# Variants of a minibinder against a HEPN domain-containing protein

The target is a HEPN domain-containing protein.

Target sequence: MKESEDAFAHGHLGNSVNRSYYAMFTAARALLALKEKDSSKHSGVIALFNQYIVKVGLLPREFSKFLRDAKRLRENSDYGDFVEITKEDAQVQLEDAKKFVEEAGKTLQKMIENPQ

Starting binder sequence: SKDEVEALKEKIFKMAGDAKRRLAKIIKDLPSGPEGDALRALATLMVIAIDYLVRRVKKKNTLEDLEKIEKALKGAEDRIKALNDEMKEFNQ

Predicted structure:
């Protein structure tokens, strides 16, 4: 009973962390598409995002950290019972993802108004 | 060739139209709440990005430039499929 409930809870929190990561990753790729940049690797997308979006001042430096932390936490959730993902971890990731997507939308609008 | 450029432009316009229709449905069907709101905001952002890419197509006249836009749209199609699958799992 208790072990079954713990496994279910970990699976549920892992799904939430995965969704938060994909939201931020997809938003990053959308901004990079406007810069005509892309990569087939997740690490490549994150590096390009830092180089062409964050370092040029389009989004704050913390957003690179959001993306890296979300990727790391997603990878940890794939290890099953070796790493615990808490409800607080998942909530922080969801809050980060919401902020990331909202600010990415504002930045997208600025890029459209001043294409370069 | 010029025929290839025009064919690719038409392909991109069709891809973009299909993608936006799928995103509009996802925006409508996503549930209320923090996770649904985040995914809805993402889908809205994707629509805006697609509209911008379509406007860029009108200014491009080389296969190289158009192929970059096509690749971006193909990537968006894959993510729309993933988002739709996520929405279905979330709604159950």

Every effect described rests on a prediction model's scoring of the interface, so structures and outcomes alike are computed, not measured.

## 1. What does Glu86→Leu do to the starting binder?

Prediction: It is expected to enhance affinity greatly, and this candidate becomes the running best. In binder helix 3, Glu86 forms a salt bridge with target Arg19, whereas leucine lies against target Tyr22. Binder Leu42 and Arg79 also gain contacts with Tyr22, suggesting that enclosing this aromatic residue is worth more than the charge pair.

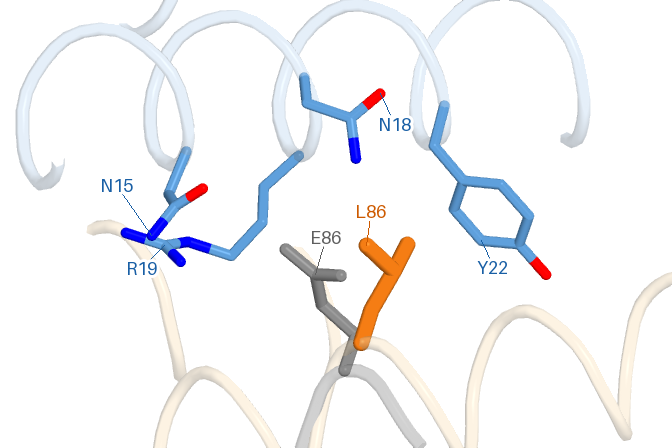
Glu86→Leu, with the old side chain gray, the new one orange, and target Asn15, Asn18, Arg19 and Tyr22 blue. Dashes in these pictures mark polar contacts in a single prediction; some don't hold up in repeat predictions, and the text doesn't count them.

## 2. How does Ala49→Ile fare?

Prediction: This candidate is a much poorer predicted binder than the running best. In binder helix 2, alanine only grazes target Ala30, Leu34 and Leu108. Isoleucine presses against them, but binder Met46 loses target Thr26 and binder Glu89 loses target Asn15. The added bulk may wedge the surfaces apart.

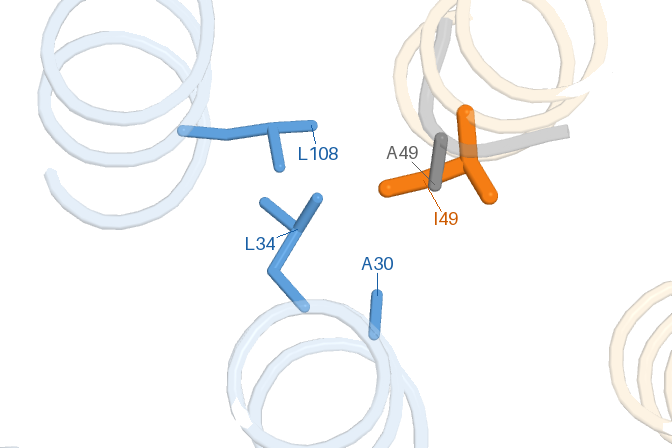
Ala49→Ile beside target Ala30, Leu34 and Leu108.

## 3. What follows from Glu89→Pro?

Prediction: The swap is predicted to destabilize the complex markedly. Binder Glu89 hydrogen-bonds to target Asn15, while proline merely brushes target Arg19. Lacking a backbone amide hydrogen, proline probably also disturbs helix 3.

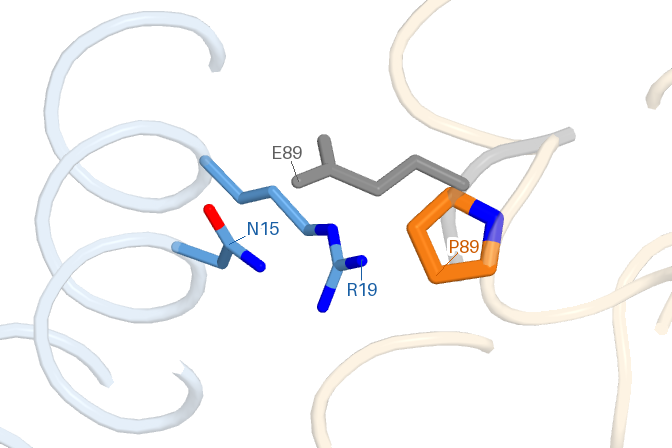
Glu89→Pro with target Asn15 and Arg19.

## 4. What is the effect of Leu45→Val?

Prediction: It is expected to reduce affinity. From binder helix 2, leucine reaches target Ala104, Gly105 and Leu108. Valine is also nonpolar but only skims this patch, and seems too short to fill it.

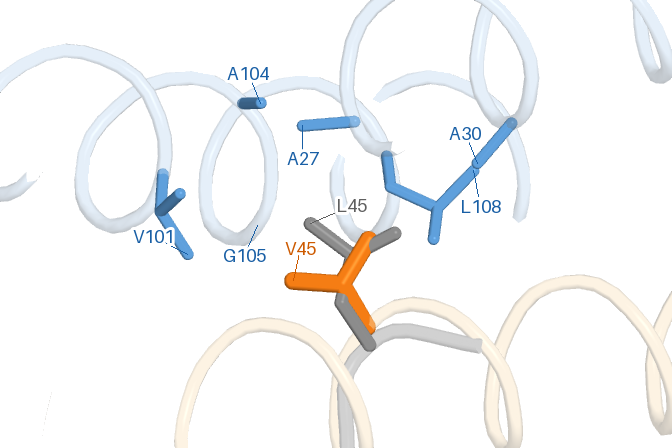
Leu45→Val facing target Ala30, Val101, Ala104, Gly105 and Leu108.

## 5. How does Leu42→Trp compare with the running best?

Prediction: It is far inferior by the score. Leu42, in binder helix 2, nestles among target Tyr22, Ala23, Thr26 and Ala27. The tryptophan candidate cannot be placed reliably on the target, so crowding by its large ring is only a plausible explanation.

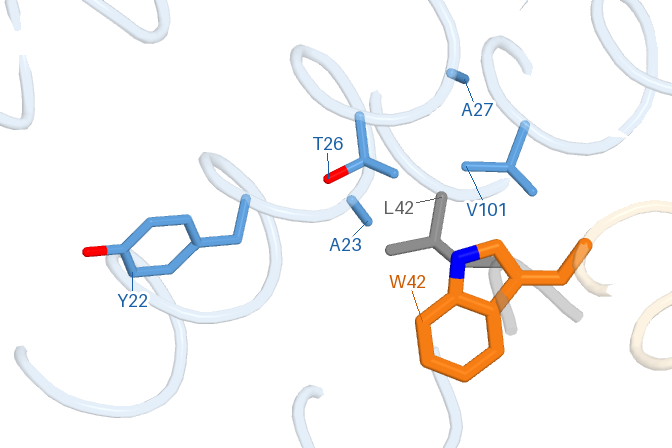
Leu42→Trp with target Tyr22, Ala23, Thr26, Ala27 and Val101.

## 6. What happens with Ala49→Glu?

Prediction: The swap is expected to reduce affinity sharply. Binder Ala49 sits close to nonpolar target Ala30, Leu34 and Leu108, and with glutamate no dependable arrangement of the complex emerges. As with isoleucine, size may be the problem, here compounded by burying a charge.

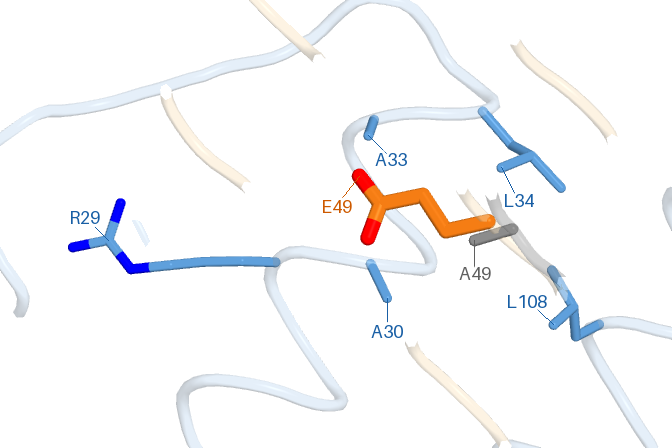
Ala49→Glu, overlaid on the earlier design's pose, near target Ala30, Leu34 and Leu108.

## 7. What does Leu42→Glu change?

Prediction: It gives a much poorer predicted binder. Glutamate keeps target Ala23 and hydrogen-bonds to Thr26, but gives up leucine's contacts with Tyr22 and Ala27. Binder Arg79 also loses its hold on target Tyr22 and Thr26. The new bond probably cannot repay the cost of stripping water from a carboxylate.

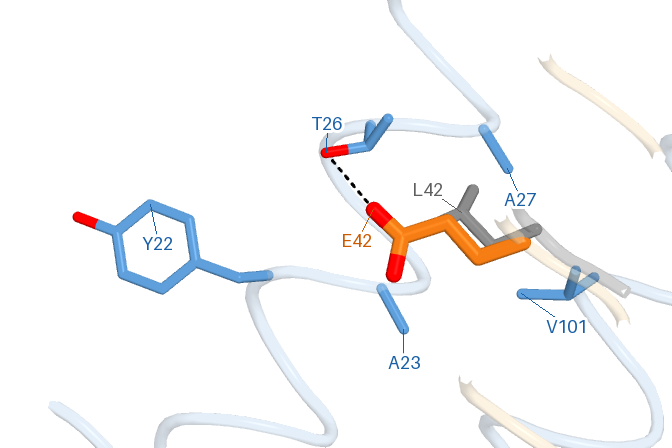
Leu42→Glu among target Tyr22, Ala23, Thr26 and Ala27.

## 8. Where does Pro34→Ile leave the complex?

Prediction: The swap is predicted to destabilize it strongly. Proline, early in binder helix 2, touches target Leu94; isoleucine keeps that contact and adds target Lys98. The contacts do not explain the decline, though proline's rigidity may help define the start of the helix.

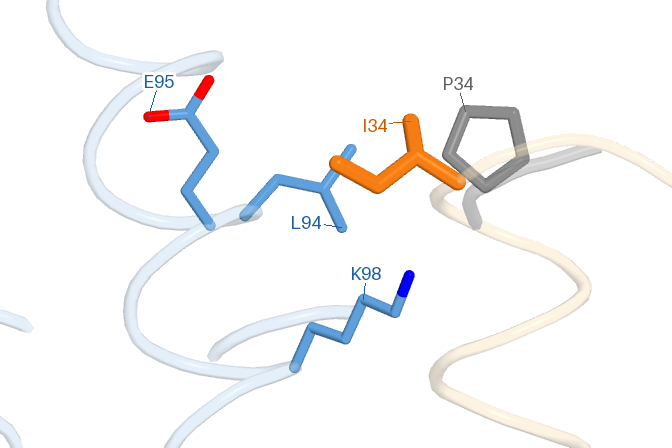
Pro34→Ile near target Leu94, Glu95 and Lys98.

## 9. How does Arg79→Ser fare?

Prediction: It is predicted to stabilize the complex and joins Leu86 in the running best. Arginine in binder helix 3 rests on target Thr26 and Arg29, bringing positive charges together. Serine keeps the backbone hydrogen bond to target Tyr22 and presumably relieves that repulsion. Elsewhere, binder Leu53 gains target Ala33, and binder Lys60 and Ile69 engage target Glu36, while binder Pro34 and Glu89 lose contacts.

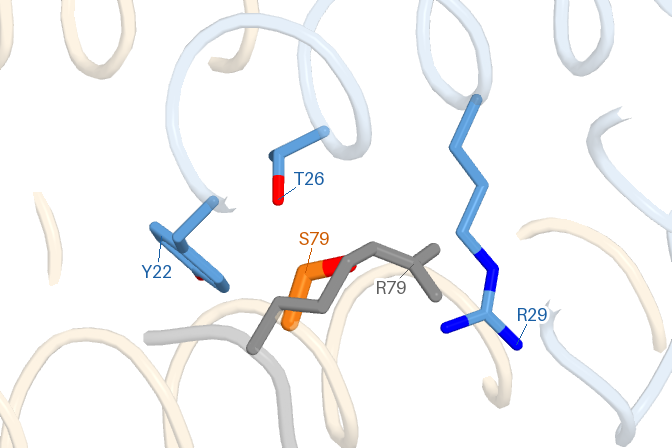
Arg79→Ser with target Tyr22, Thr26 and Arg29.

## 10. What comes of Leu83→Val?

Prediction: The candidate is inferior by the score to the new running best. Leu83, in binder helix 3, leans on target Tyr22 and shares a backbone hydrogen bond with it. Valine makes no lasting target contact, and binder Ser79's bond to Tyr22 also disappears, so leucine's reach appears to matter.

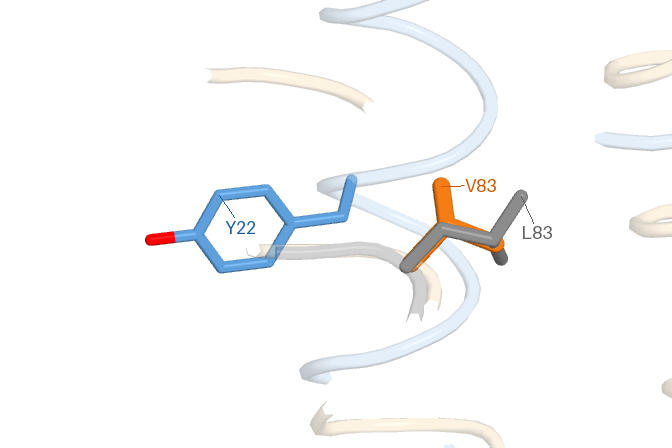
Leu83→Val beside target Tyr22.

## 11. What is the effect of Ile69→Ala?

Prediction: The swap is expected to reduce affinity. Isoleucine in binder helix 3 lies against Glu36 in a target loop, which alanine hardly reaches. Binder Leu53 picks up Glu36, but binder Leu83 loses its backbone bond to target Tyr22. The larger side chain may help seat the helix.

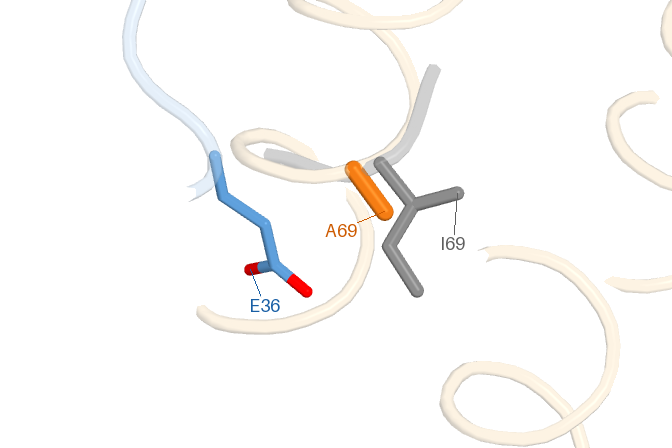
Ile69→Ala next to target Glu36.

## 12. How does Leu86→Val compare?

Prediction: Affinity is expected to stay about the same, and the running best keeps leucine. Both binder side chains contact target Tyr22, and valine also meets target Arg19. Either nonpolar residue seems adequate here.

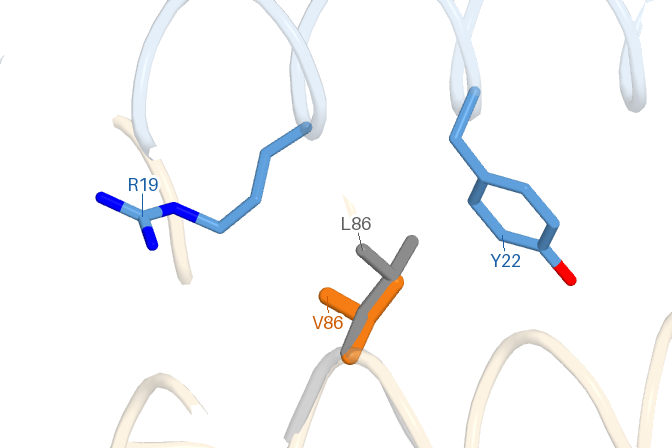
Leu86→Val with target Arg19 and Tyr22.

## 13. What happens with Ser79→Tyr?

Prediction: It is predicted to destabilize the complex severely. Binder Ser79 has a backbone hydrogen bond with target Tyr22, whereas the tyrosine candidate's placement is too uncertain to assign contacts. Together with the arginine result, this suggests little room for a large side chain.

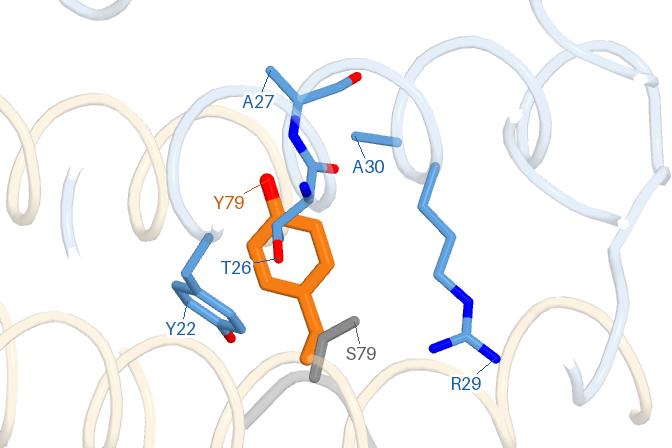
Ser79→Tyr, overlaid on the earlier design's pose, near target Tyr22, Thr26 and Arg29.

## 14. What does Phe90→Met do?

Prediction: It yields a better predicted binder and is carried into the running best. Near the end of binder helix 3, both residues rest against target Arg19, so the contacts leave the gain unexplained. Flexible methionine may follow the arginine's long side chain more closely than a rigid ring can.

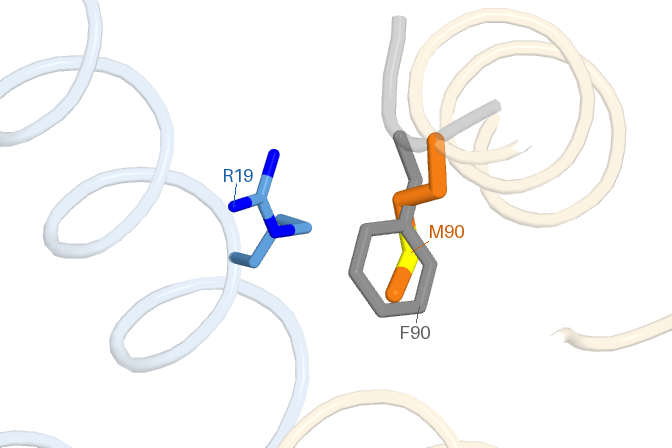
Phe90→Met beside target Arg19.

## 15. What follows from Asp78→Glu?

Prediction: The candidate is about level by the score, so Asp78 stays. Aspartate in binder helix 3 has no consistent target partner, while the longer glutamate forms a salt bridge with target Arg29. Competition from water and the cost of ordering a flexible side chain may cancel the benefit.

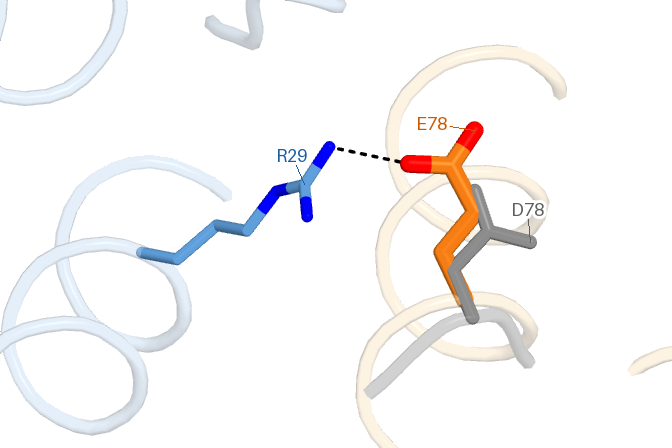
Asp78→Glu with target Arg29.

## 16. How does Ala72→Val fare?

Prediction: The complex's predicted stability is essentially unchanged, and alanine is retained. Valine in binder helix 3 keeps alanine's contact with target Ala33 and adds target Glu36. Binder Leu45 and Ser79 also gain contacts, but binder Lys71 loses target Asp38, so the changes may offset each other.

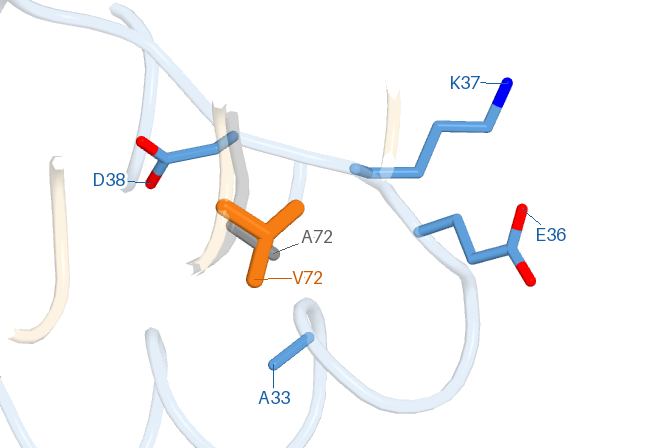
Ala72→Val near target Ala33, Glu36, Lys37 and Asp38.

## Which candidate ranks highest, and what does this target want?

The overall best carries Arg79→Ser/Glu86→Leu/Phe90→Met. It is a far better predicted binder than the start, and its interface is modelled with confidence.

Final binder sequence: SKDEVEALKEKIFKMAGDAKRRLAKIIKDLPSGPEGDALRALATLMVIAIDYLVRRVKKKNTLEDLEKIEKALKGAEDSIKALNDLMKEMNQ

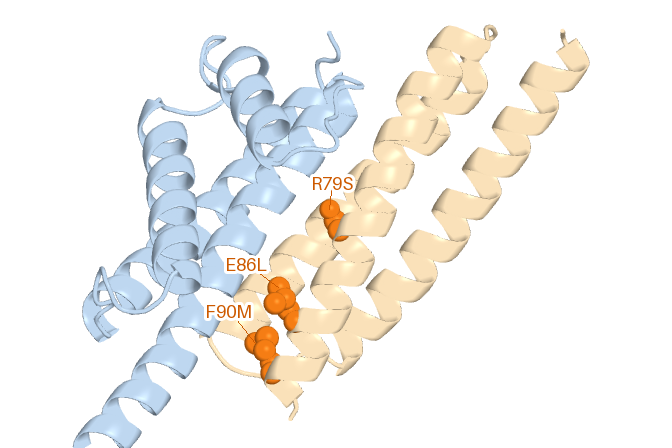
The whole final complex, with the target pale blue, the binder pale orange, and the side chains from Arg79→Ser/Glu86→Leu/Phe90→Met as orange spheres.

The predictions favor closely fitted nonpolar side chains on binder helix 2: leucine at 42 against target Tyr22, Thr26 and Ala27, leucine at 45 against target Ala104 and Leu108, and a small alanine at 49. Proline is preferred to isoleucine at 34.

On binder helix 3, they favor surrounding target Tyr22 with a small serine at 79, leucine at 83, and leucine or valine at 86. Methionine at 90 suits target Arg19, and isoleucine at 69 suits target Glu36. Modelled salt bridges flank this core, from binder Glu35 to target Arg19 and from binder Arg56 and Lys60 to target Glu36, though no swap tests them directly.

The predictions disfavor extra bulk at binder positions 42, 49 and 79, glutamate at 42, 49 and 86, arginine at 79 beside target Arg29, shorter side chains at 45, 69 and 83, and proline at 89. An added contact or salt bridge does not by itself make a better predicted binder.